The starting design was a nanobody directed at a zinc ribbon domain-containing protein from an unclassified Clostridium.

Target: MNLNRKCFFCGTRYHYCPSCPDDELKPVWHVLFCKETCKQMDKILSDHTFKKIADAEAYAALSALTYDLDKIDNPDNVRHIKEILASHKTKKTPQKTPDATASEKQ

Starting design: EVQLQESGGGLVQAGGSLRLSCAASGSPVSDYMIGWYRQAPGKQREVVAVINRRGNINYVDSVKGRFTISRDNAKNTVYLQMNSLKPEDTAVYYCNVIDLDKGEPGEWGKGTLVTVSS

Predicted complex (target, then binder):
Amino acid sequence: MNLNRKCFFCGTRYHYCPSCPDDELKPVWHVLFCKETCKQMDKILSDHTFKKIADAEAYAALSALTYDLDKIDNPDNVRHIKEILASHKTKKTPQKTPDATASEKQ
Amino acid sequence: EVQLQESGGGLVQAGGSLRLSCAASGSPVSDYMIGWYRQAPGKQREVVAVINRRGNINYVDSVKGRFTISRDNAKNTVYLQMNSLKPEDTAVYYCNVIDLDKGEPGEWGKGTLVTVSS
């Protein structure tokens, strides 16, 4: 099988041919992602980046998925996931910082 | 909700170029994952190129190196630059939103016809 794509989330090579009989019924997001978990994590990270969800919501959403950080060959995505996971363990409420969240700026 | 309208199709000789436009209204186009699709006569509609909210881009193998998708946020428009056109690129081209939760496209427009003569 020709592994003709590289997953934008985890870097895994995979096969997707939308004009081929085996793949014609697959959802079109396969053009970017090797599996549904990668698509879901990309949406969580994008929503977090664009302030659609807060740290706690992103943490809960990531915690509901099964994934292996060691299998994600994308340093920016790994760093972002680690930042979200660390926000839950180290902070109970937003802290005031010069450039932090607007809700905690004086 | 975002509304999309395709334009820029036409008749072109093999080896030629065209630039298709996907003009958005109602919302910023950068809030969406956008795909270009095409449908040749008697064939199923197929994805050609996609761009997501974070700017990641990918292509199907048959157009890679020849087609370029891009986004201009100031004009609220996504483009498909098609170079080195071949007769097998003849199709009606569509742009559409790709809903990542459902994995389905939104509603289809009329598309824009590209005809490549040999």
């Amino acid at each position: 099988m020709n592994l003709n794509r590289k997953c934008f989330f985890c870097g895994t090579r995979y096969h997707y041919c939308p004009s081929c009989p085996d793949d014609e019924l697959k959802p079109v997001w396969h053009v970017l992602f090797c599996k549904e978990t990668c698509k879901q994590m990309d949406k969580i990270l994008s929503d977090h980046t664009f302030k659609k969800i807060a740290d706690a919501e992103a943490y809960a959403a990531l915690s509901a998925l099964t994934y292996d950080l060691d299998k994600i060959d994308n340093p920016d995505n790994v760093r972002h996931i680690k930042e979200i996971l660390a926000s839950h363990k180290t902070k109970k409420t937003p802290q005031k910082t010069p450039d932090a969240t607007a809700s905690e700026k004086q | 909700e975002v509304q999309l309208q395709e334009s820029g199709g036409g008749l072109v000789q093999a080896g030629g170029s065209l630039r298709l436009s996907c003009a958005a209204s109602g919302s910023p186009v950068s809030d969406y994952m956008i795909g270009w699709y095409r449908q040749a006569p008697g064939k199923q509609r197929e994805v050609v190129a996609v761009i997501n909210r974070r700017g990641n881009i990918n292509y199907v193998d048959s157009v890679k190196g020849r087609f370029t998708i891009s986004r201009d946020n100031a004009k609220n428009t996504v483009y498909l630059q098609m170079n080195s056109l071949k007769p097998e690129d003849t199709a009606v081209y569509y742009c559409n939103v790709i809903d990542l939760d459902k994995g389905e496209p939104g509603e289809w427009g009329k598309g824009t016809l590209v005809t490549v003569s040999s």

Residues are numbered sequentially along each chain, not by an antibody scheme. All structures and effects on binding are a prediction model's estimates, not measurements.

The nanobody sat against a hydrophobic patch formed by target Phe8, Val28, Val31 and Leu32, covering it with Met33 of CDR1, framework Val47, Val50, Asn52, Asn56 and Asn58 of CDR2, and Ile98 of CDR3. Nearby, binder Arg53 and Arg54 formed salt bridges with Asp47 and Asp42 on a target helix, and Leu100 lay against target Lys39.

## Candidate 1

Pro28 to Thr in CDR1, with Gly103 to Pro in CDR3, was predicted to bind worse than the starting design. Pro28 had made no lasting contact, and Gly103 only grazed target Pro27, Val28 and Trp29. The model could not place the variant reliably. Removing one proline and adding another may have altered the loop shapes.

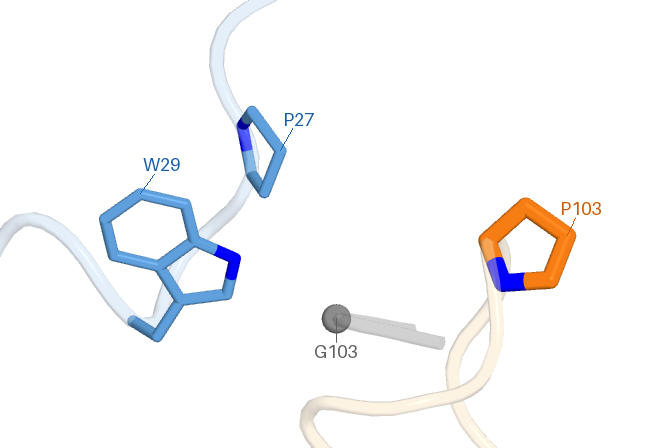
Gly103 to Pro overlaid on the earlier pose near target Pro27 and Trp29, with the old side chain gray, the new orange and target residues blue. The close-ups each come from a single predicted structure, whose polar contacts are dashed; only those that persist from model to model count as bonds in the text.

## Candidate 2

Arg53 to Asn and Tyr59 to Lys, both in CDR2, were computed to be strongly unfavorable together. No dependable pose emerged. Asparagine could not reproduce the salt bridge to target Asp47, and lysine may have brought positive charge near target Arg5, to which the Tyr59 backbone had hydrogen-bonded.

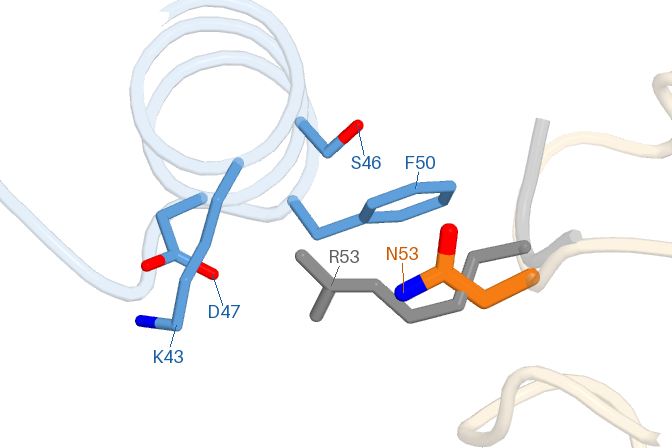
Arg53 to Asn overlaid on the earlier pose, with target Lys43, Ser46, Asp47 and Phe50.

## Candidate 3

With Val50 to Ile in CDR2 and Asp101 to His in CDR3, the nanobody was much less likely to bind, by the model. Val50 had rested on target Val31 and Leu32, while Asp101 skirted target Lys39 and Lys43. The new pose was uncertain. Losing a negative charge near two lysines could have contributed.

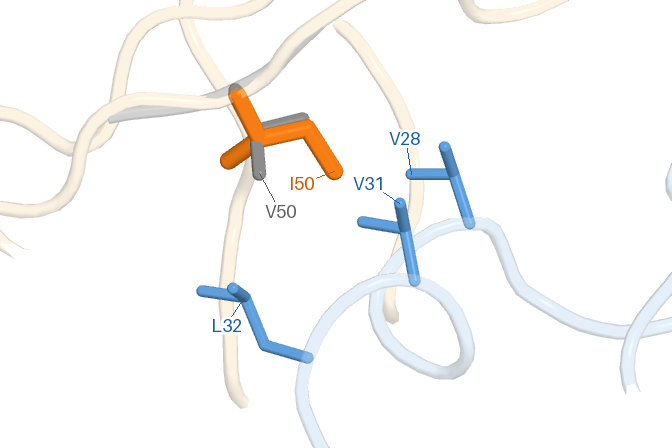
Val50 to Ile overlaid on the earlier pose, with target Val28, Val31 and Leu32.

## Candidate 4

Ile57 to Pro with Asn58 to Thr was predicted to bind more weakly. In CDR2, Ile57 had been peripheral, but Asn58 touched target Phe8 and Val31 and hydrogen-bonded to the Val31 backbone. The variant had no clear placement. The shorter threonine may have missed that bond, or proline may have distorted the strand.

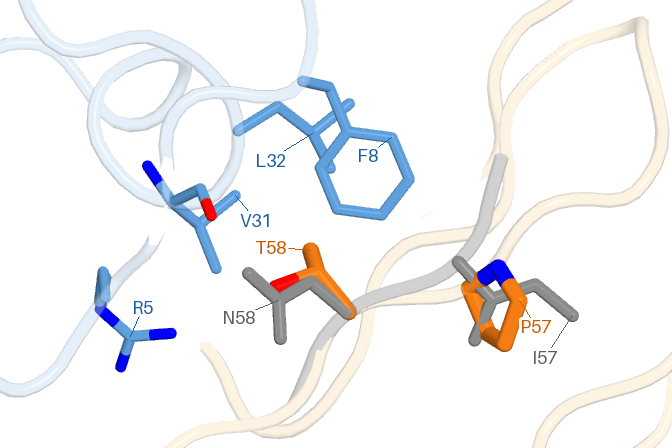
Ile57 to Pro and Asn58 to Thr overlaid on the earlier pose, with target Arg5, Phe8, Val31 and Leu32.

## Candidate 5

Pairing Arg53 to Leu with Ile98 to Val gave a candidate predicted to bind far worse. Its position on the target was unresolved. Leucine offered no polar group to replace the salt bridge with target Asp47, while valine shortened the CDR3 side chain that had met target Val28.

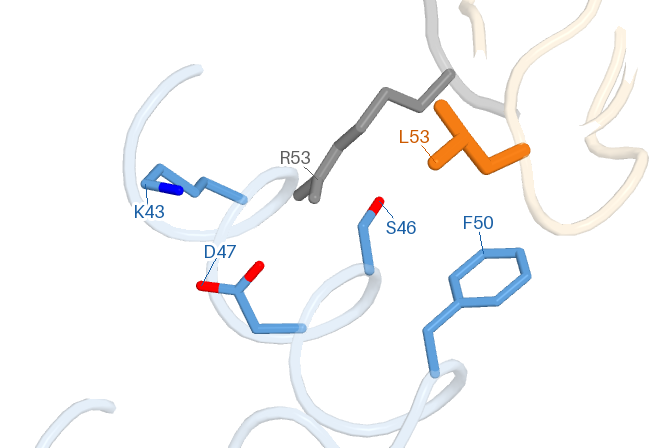
Arg53 to Leu, with target Lys43, Ser46, Asp47 and Phe50.

## Candidate 6

Asn56 to Ala and Tyr59 to Asp, both in CDR2, were predicted to bind far more tightly. Asn56 had touched target Phe8, whereas alanine nestled against both Phe8 and Leu32, suggesting that a small nonpolar group suited this spot. Asp59 kept the backbone hydrogen bond to target Arg5 and may have complemented its charge, although no salt bridge appeared.

Elsewhere, binder Met33 gained contact with target Trp29 and Leu100 with target Lys43, while Asn58 left target Phe8. Neither substitution could be credited alone. Both were carried forward in the best design so far.

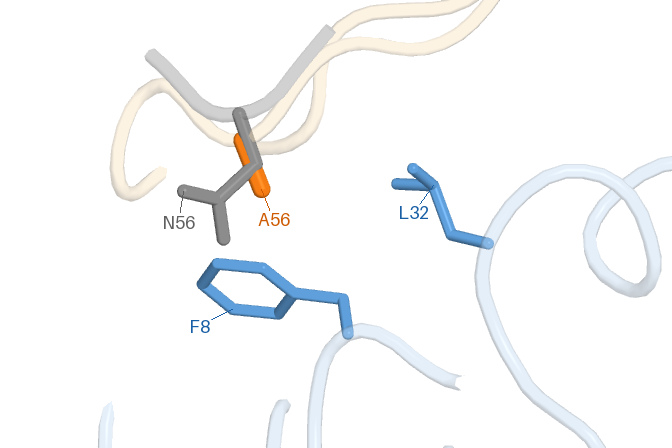
Asn56 to Ala, with target Phe8 and Leu32.

## Candidate 7

The CDR3 substitutions Ile98 to Trp and Lys102 to Leu were computed to be highly unfavorable against the new best design so far. Ile98 had leaned on target Val28, and Lys102 had only brushed target Pro27. No trustworthy complex was found, perhaps because tryptophan was too bulky for the space beside Val28.

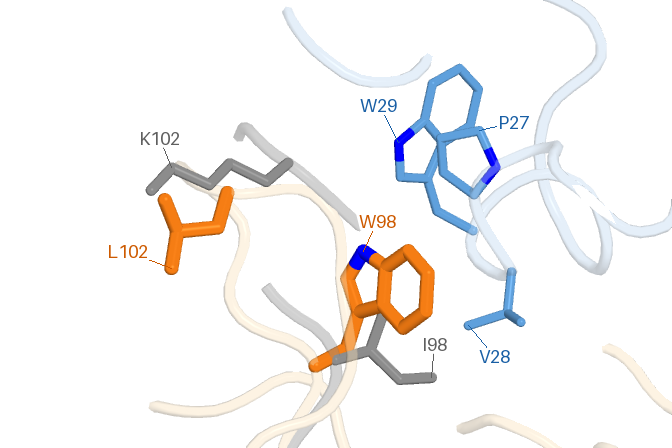
Ile98 to Trp and Lys102 to Leu overlaid on the earlier pose, with target Pro27, Val28 and Trp29.

## Candidate 8

By the model, Arg54 to Asn with Gly103 to Val made binding much less likely. Arg54 had bridged to target Asp42 and hydrogen-bonded to target Ser46 and Asn77, a network that a short, neutral amide would struggle to span. Valine also restricted a flexible CDR3 position at the interface's edge. The pose was left undetermined.

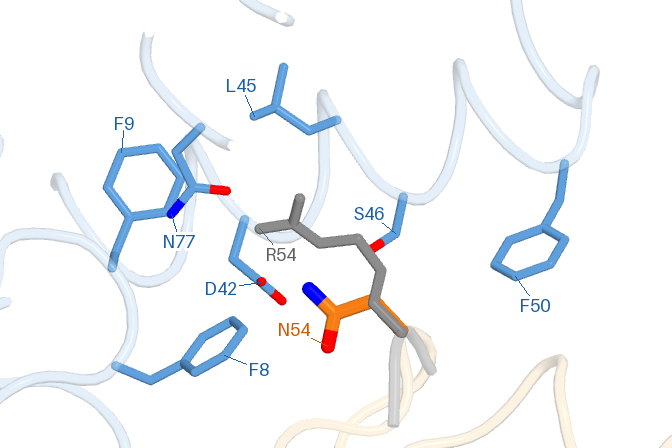
Arg54 to Asn overlaid on the earlier pose, with target Phe8, Asp42, Ser46 and Asn77.

## Candidate 9

Asn52 to His with Asp59 to Trp was predicted to bind much more weakly. Asn52 had fitted against target Leu32 while hydrogen-bonding to target Asp42, and a ring may have crowded that space. Tryptophan removed the negative charge near target Arg5. Without a reliable pose, both explanations stayed tentative.

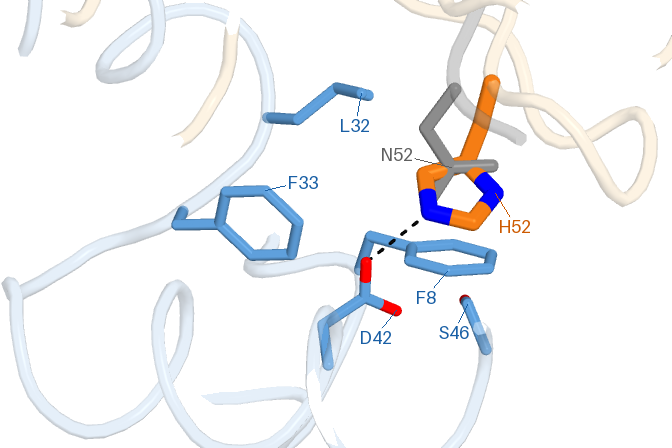
Asn52 to His, with target Phe8, Leu32, Phe33 and Asp42.

## Candidate 10

Leu100 to Val and Gly103 to Asn, in CDR3, produced a candidate predicted to bind far worse. Leu100 had lain along target Lys39 and Lys43, with a backbone hydrogen bond to Lys39. Valine touched target Trp29, Phe33 and Lys39 but lost that bond and the Lys43 contact. Asn103 remained marginal.

The nanobody shifted, with CDR2 gaining contacts to target Phe8 and Phe50, while Met33 left target Trp29 and Val47 left target Pro18 and Val28. The new contacts apparently did not compensate.

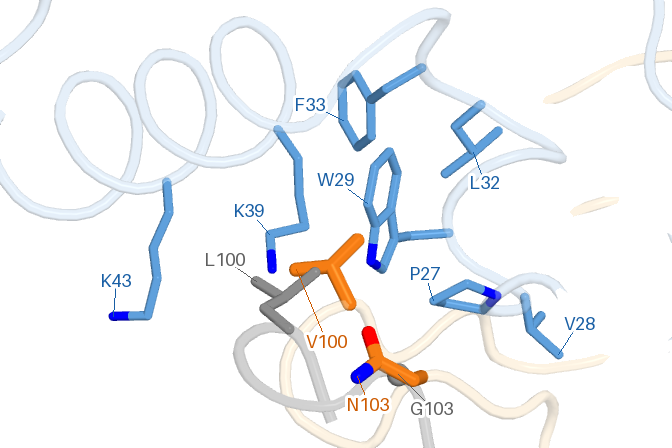
Leu100 to Val and Gly103 to Asn, with target Val28, Trp29, Phe33, Lys39 and Lys43.

## Candidate 11

Together, Asn58 to His and Leu100 to Ala were computed to be very unfavorable. The model settled on no convincing arrangement. Histidine may have been unable to copy the hydrogen bond from Asn58 to the target's Val31 backbone, and alanine removed most of the surface that had met target Lys39 and Lys43.

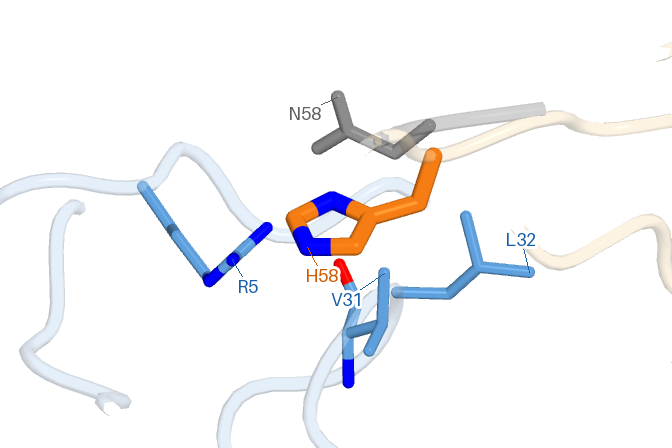
Asn58 to His overlaid on the earlier pose, with target Arg5, Val31 and Leu32.

## Candidate 12

A variant carrying Arg54 to Leu and Ala56 to Arg was far less likely to bind, by the model. It could not be positioned with confidence. Leucine could form none of Arg54's polar bonds to target Asp42, Ser46 and Asn77, and the new arginine was probably ill suited to alanine's niche against target Phe8 and Leu32.

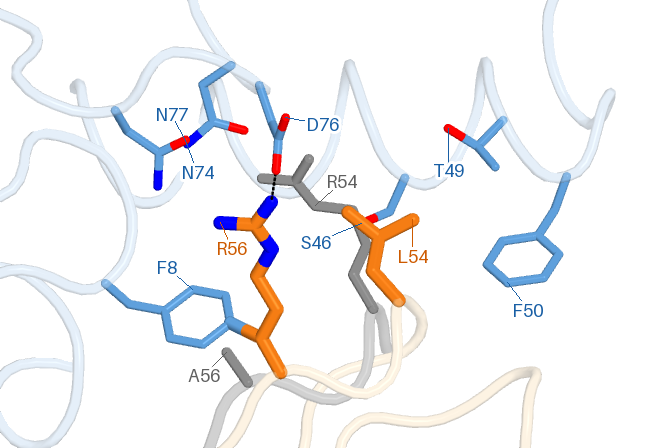
Arg54 to Leu and Ala56 to Arg, with target Phe8, Ser46, Phe50 and Asn77.

## Candidate 13

Val50 to Ile with Leu100 to Met was predicted to bind about as well as the best design so far. Isoleucine kept target Val31 and Leu32 and added Val28, while methionine preserved leucine's backbone hydrogen bond and its contacts with target Lys39 and Lys43. Binder Ala56 lost touch with target Leu32.

Neither substitution was kept. The tolerance of Ile50 here cast suspicion on Asp101 to His in candidate 3, although the parent designs differed.

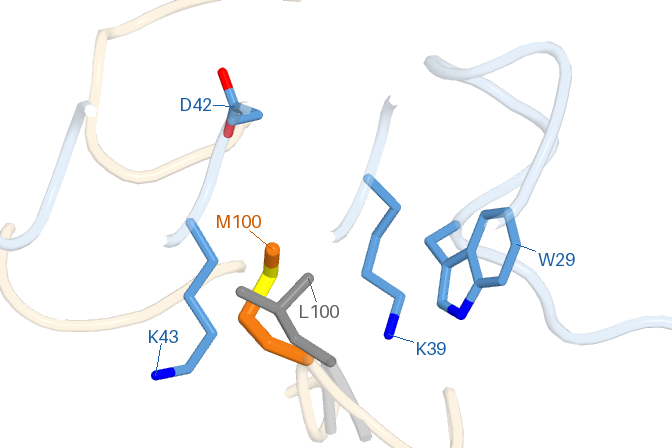
Leu100 to Met, with target Trp29, Lys39, Asp42 and Lys43.

## Candidate 14

Arg53 to Ser, combined with Ile98 to Val, was predicted to bind better. Serine gave up the salt bridge to target Asp47 and a hydrogen bond to the target's Lys43 backbone. It bonded instead to target Ser46, which lost its hydrogen bond with binder Arg54. Val98 still reached target Val28.

The Asp47 bridge was thus dispensable here. Candidate 5 had also carried Val98, hinting that a small hydroxyl suited position 53 better than leucine, though on a different parent. Both substitutions entered the best design so far.

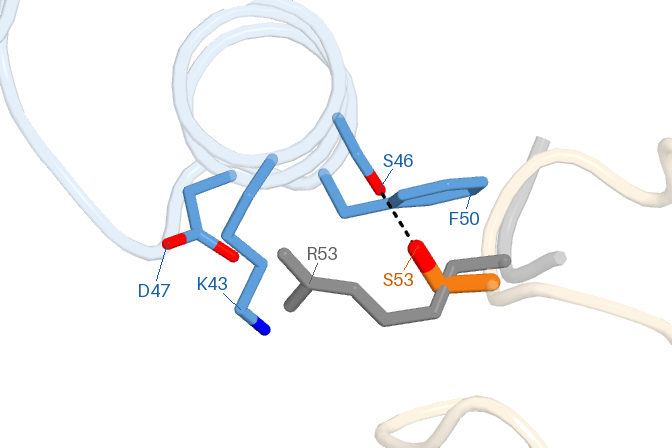
Arg53 to Ser, with target Lys43, Ser46, Asp47 and Phe50.

## Candidate 15

Ala56 to Ser and Asp59 to Asn were computed to be strongly unfavorable relative to the updated best design so far. No credible pose remained. Both changes were modest in size, so chemistry may have mattered: serine added a hydroxyl where alanine had met target Phe8 and Leu32, and asparagine neutralized the charge near target Arg5.

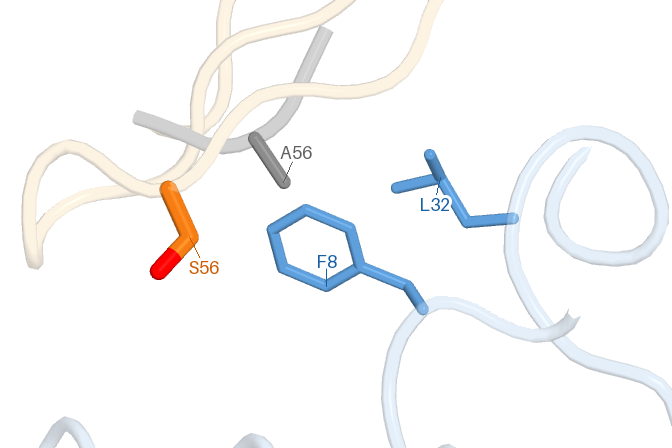
Ala56 to Ser, with target Phe8 and Leu32.

## Candidate 16

Returning Ala56 to Asn while changing Ile57 to Thr was predicted to bind much more weakly. Asn56 touched target Phe8 but no longer Leu32, and Thr57 stayed peripheral. The pose moved, bringing binder Asn52 onto target Phe8 and Arg54 to target Ser46 and Thr49. Binder Asp31 lost its salt bridge to target Lys52, Met33 left target Trp29, and Val47 left target Pro18. The larger, polar residue at 56 may have unseated the nanobody.

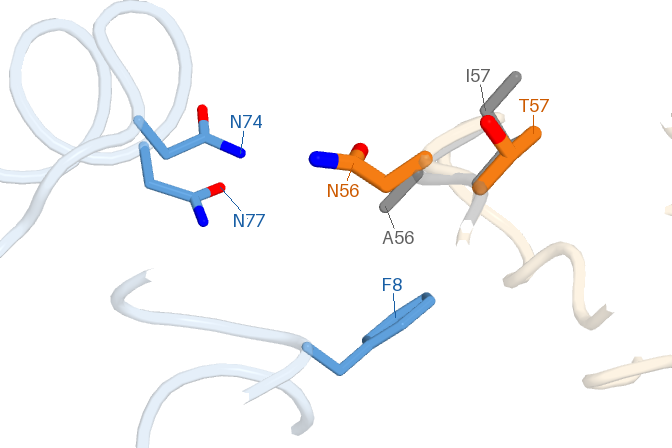
Ala56 to Asn and Ile57 to Thr, with the old binder overlaid on the new pose near target Phe8, Asn74 and Asn77.

## Candidate 17

Met33 to Phe in CDR1, with Asn58 to His, left the nanobody much less likely to bind, by the model. Flexible Met33 had fitted against target Trp29 and Phe33, where a rigid ring may not have. Histidine again replaced the hydrogen-bond partner of the target's Val31 backbone. The binding geometry was too uncertain to tell which mattered.

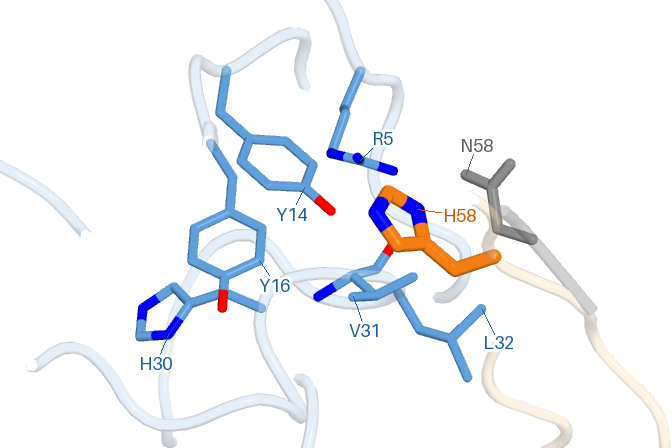
Asn58 to His overlaid on the earlier pose, with target Arg5, His30, Val31 and Leu32.

## Candidate 18

The combination of Arg54 to Ser and Asp59 to Leu was predicted to bind far worse. Serine hydrogen-bonded to target Asp42 but lost the salt bridge and the contacts with target Ser46 and Asn77. Leu59 only grazed target Arg5, without the backbone hydrogen bond, and framework Asp61 lost its bond to target Asn4. Two polar anchors appeared to have loosened at once.

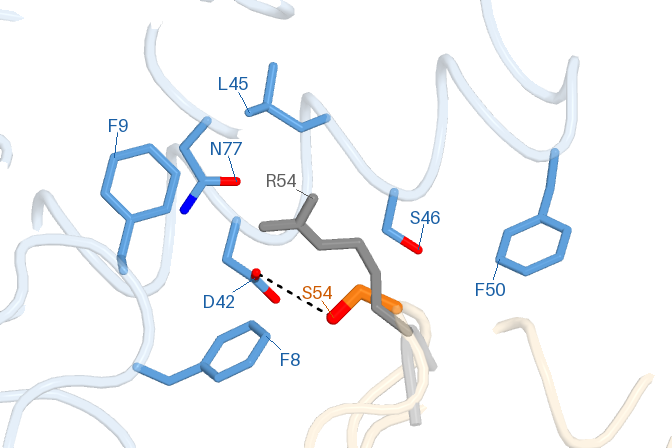
Arg54 to Ser, with target Phe8, Asp42, Ser46 and Asn77.

## Candidate 19

Asp31 to Ser in CDR1, with Ala56 to Asn, was computed to be markedly unfavorable. Serine could not keep the salt bridge to target Lys52, and asparagine again put a polar group where alanine had met target Phe8 and Leu32. The model offered no firm placement.

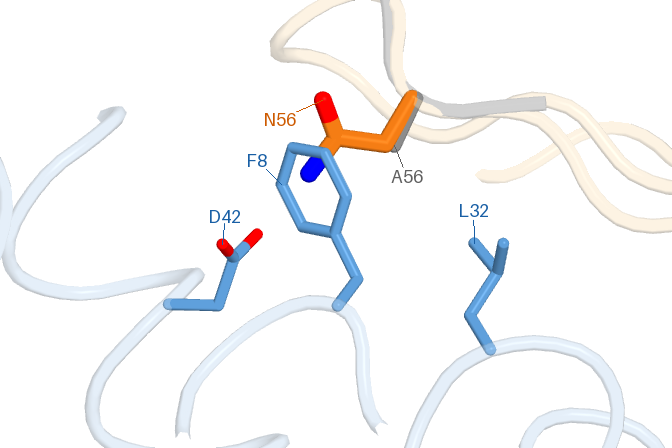
Ala56 to Asn overlaid on the earlier pose, with target Phe8, Leu32 and Asp42.

## The final design and the target's preferences

Candidate 14 was the best overall, carrying Arg53 to Ser, Asn56 to Ala, Tyr59 to Asp and Ile98 to Val. It had a confidently modelled interface and was predicted to bind far better than the starting design.

Final design: EVQLQESGGGLVQAGGSLRLSCAASGSPVSDYMIGWYRQAPGKQREVVAVINSRGAINDVDSVKGRFTISRDNAKNTVYLQMNSLKPEDTAVYYCNVVDLDKGEPGEWGKGTLVTVSS

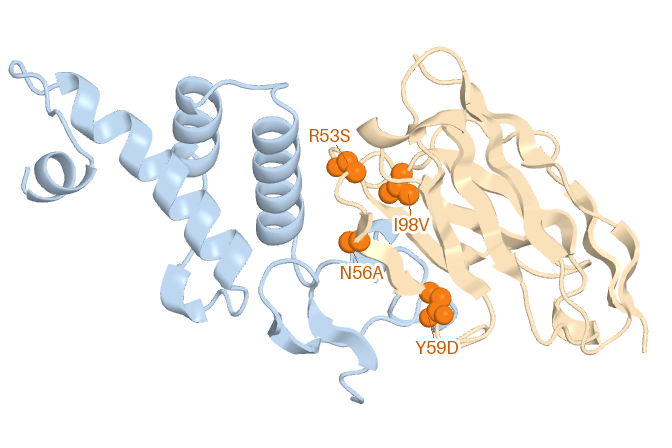
The final complex, with the target pale blue, the binder pale orange and side chains that differ from the start as orange spheres.

Because substitutions came in pairs, preferences at single positions remained inferences. The predictions favored modest nonpolar side chains over the target's hydrophobic patch: Ala56 against Phe8 and Leu32, valine or isoleucine at 50 against Val31 and Leu32, Val98 against Val28, and Met33 against Trp29 and Phe33. Framework Tyr37, Val47 and Val60 extended this coverage. At binder position 100, leucine or methionine reached along target Lys39 and Lys43.

Around that patch, the predictions favored specific polar partners: binder Arg54 for target Asp42 and Asn77, Asn52 for Asp42, Ser53 for Ser46, Asn58 for the Val31 backbone, Asp31 for Lys52, and Asp59 with its backbone bonded to Arg5. They argued against polar or larger residues at binder position 56, rings at 33, 52, 58 and 98, shorter side chains at 100, and replacing Arg54, Asp59 or Gly103.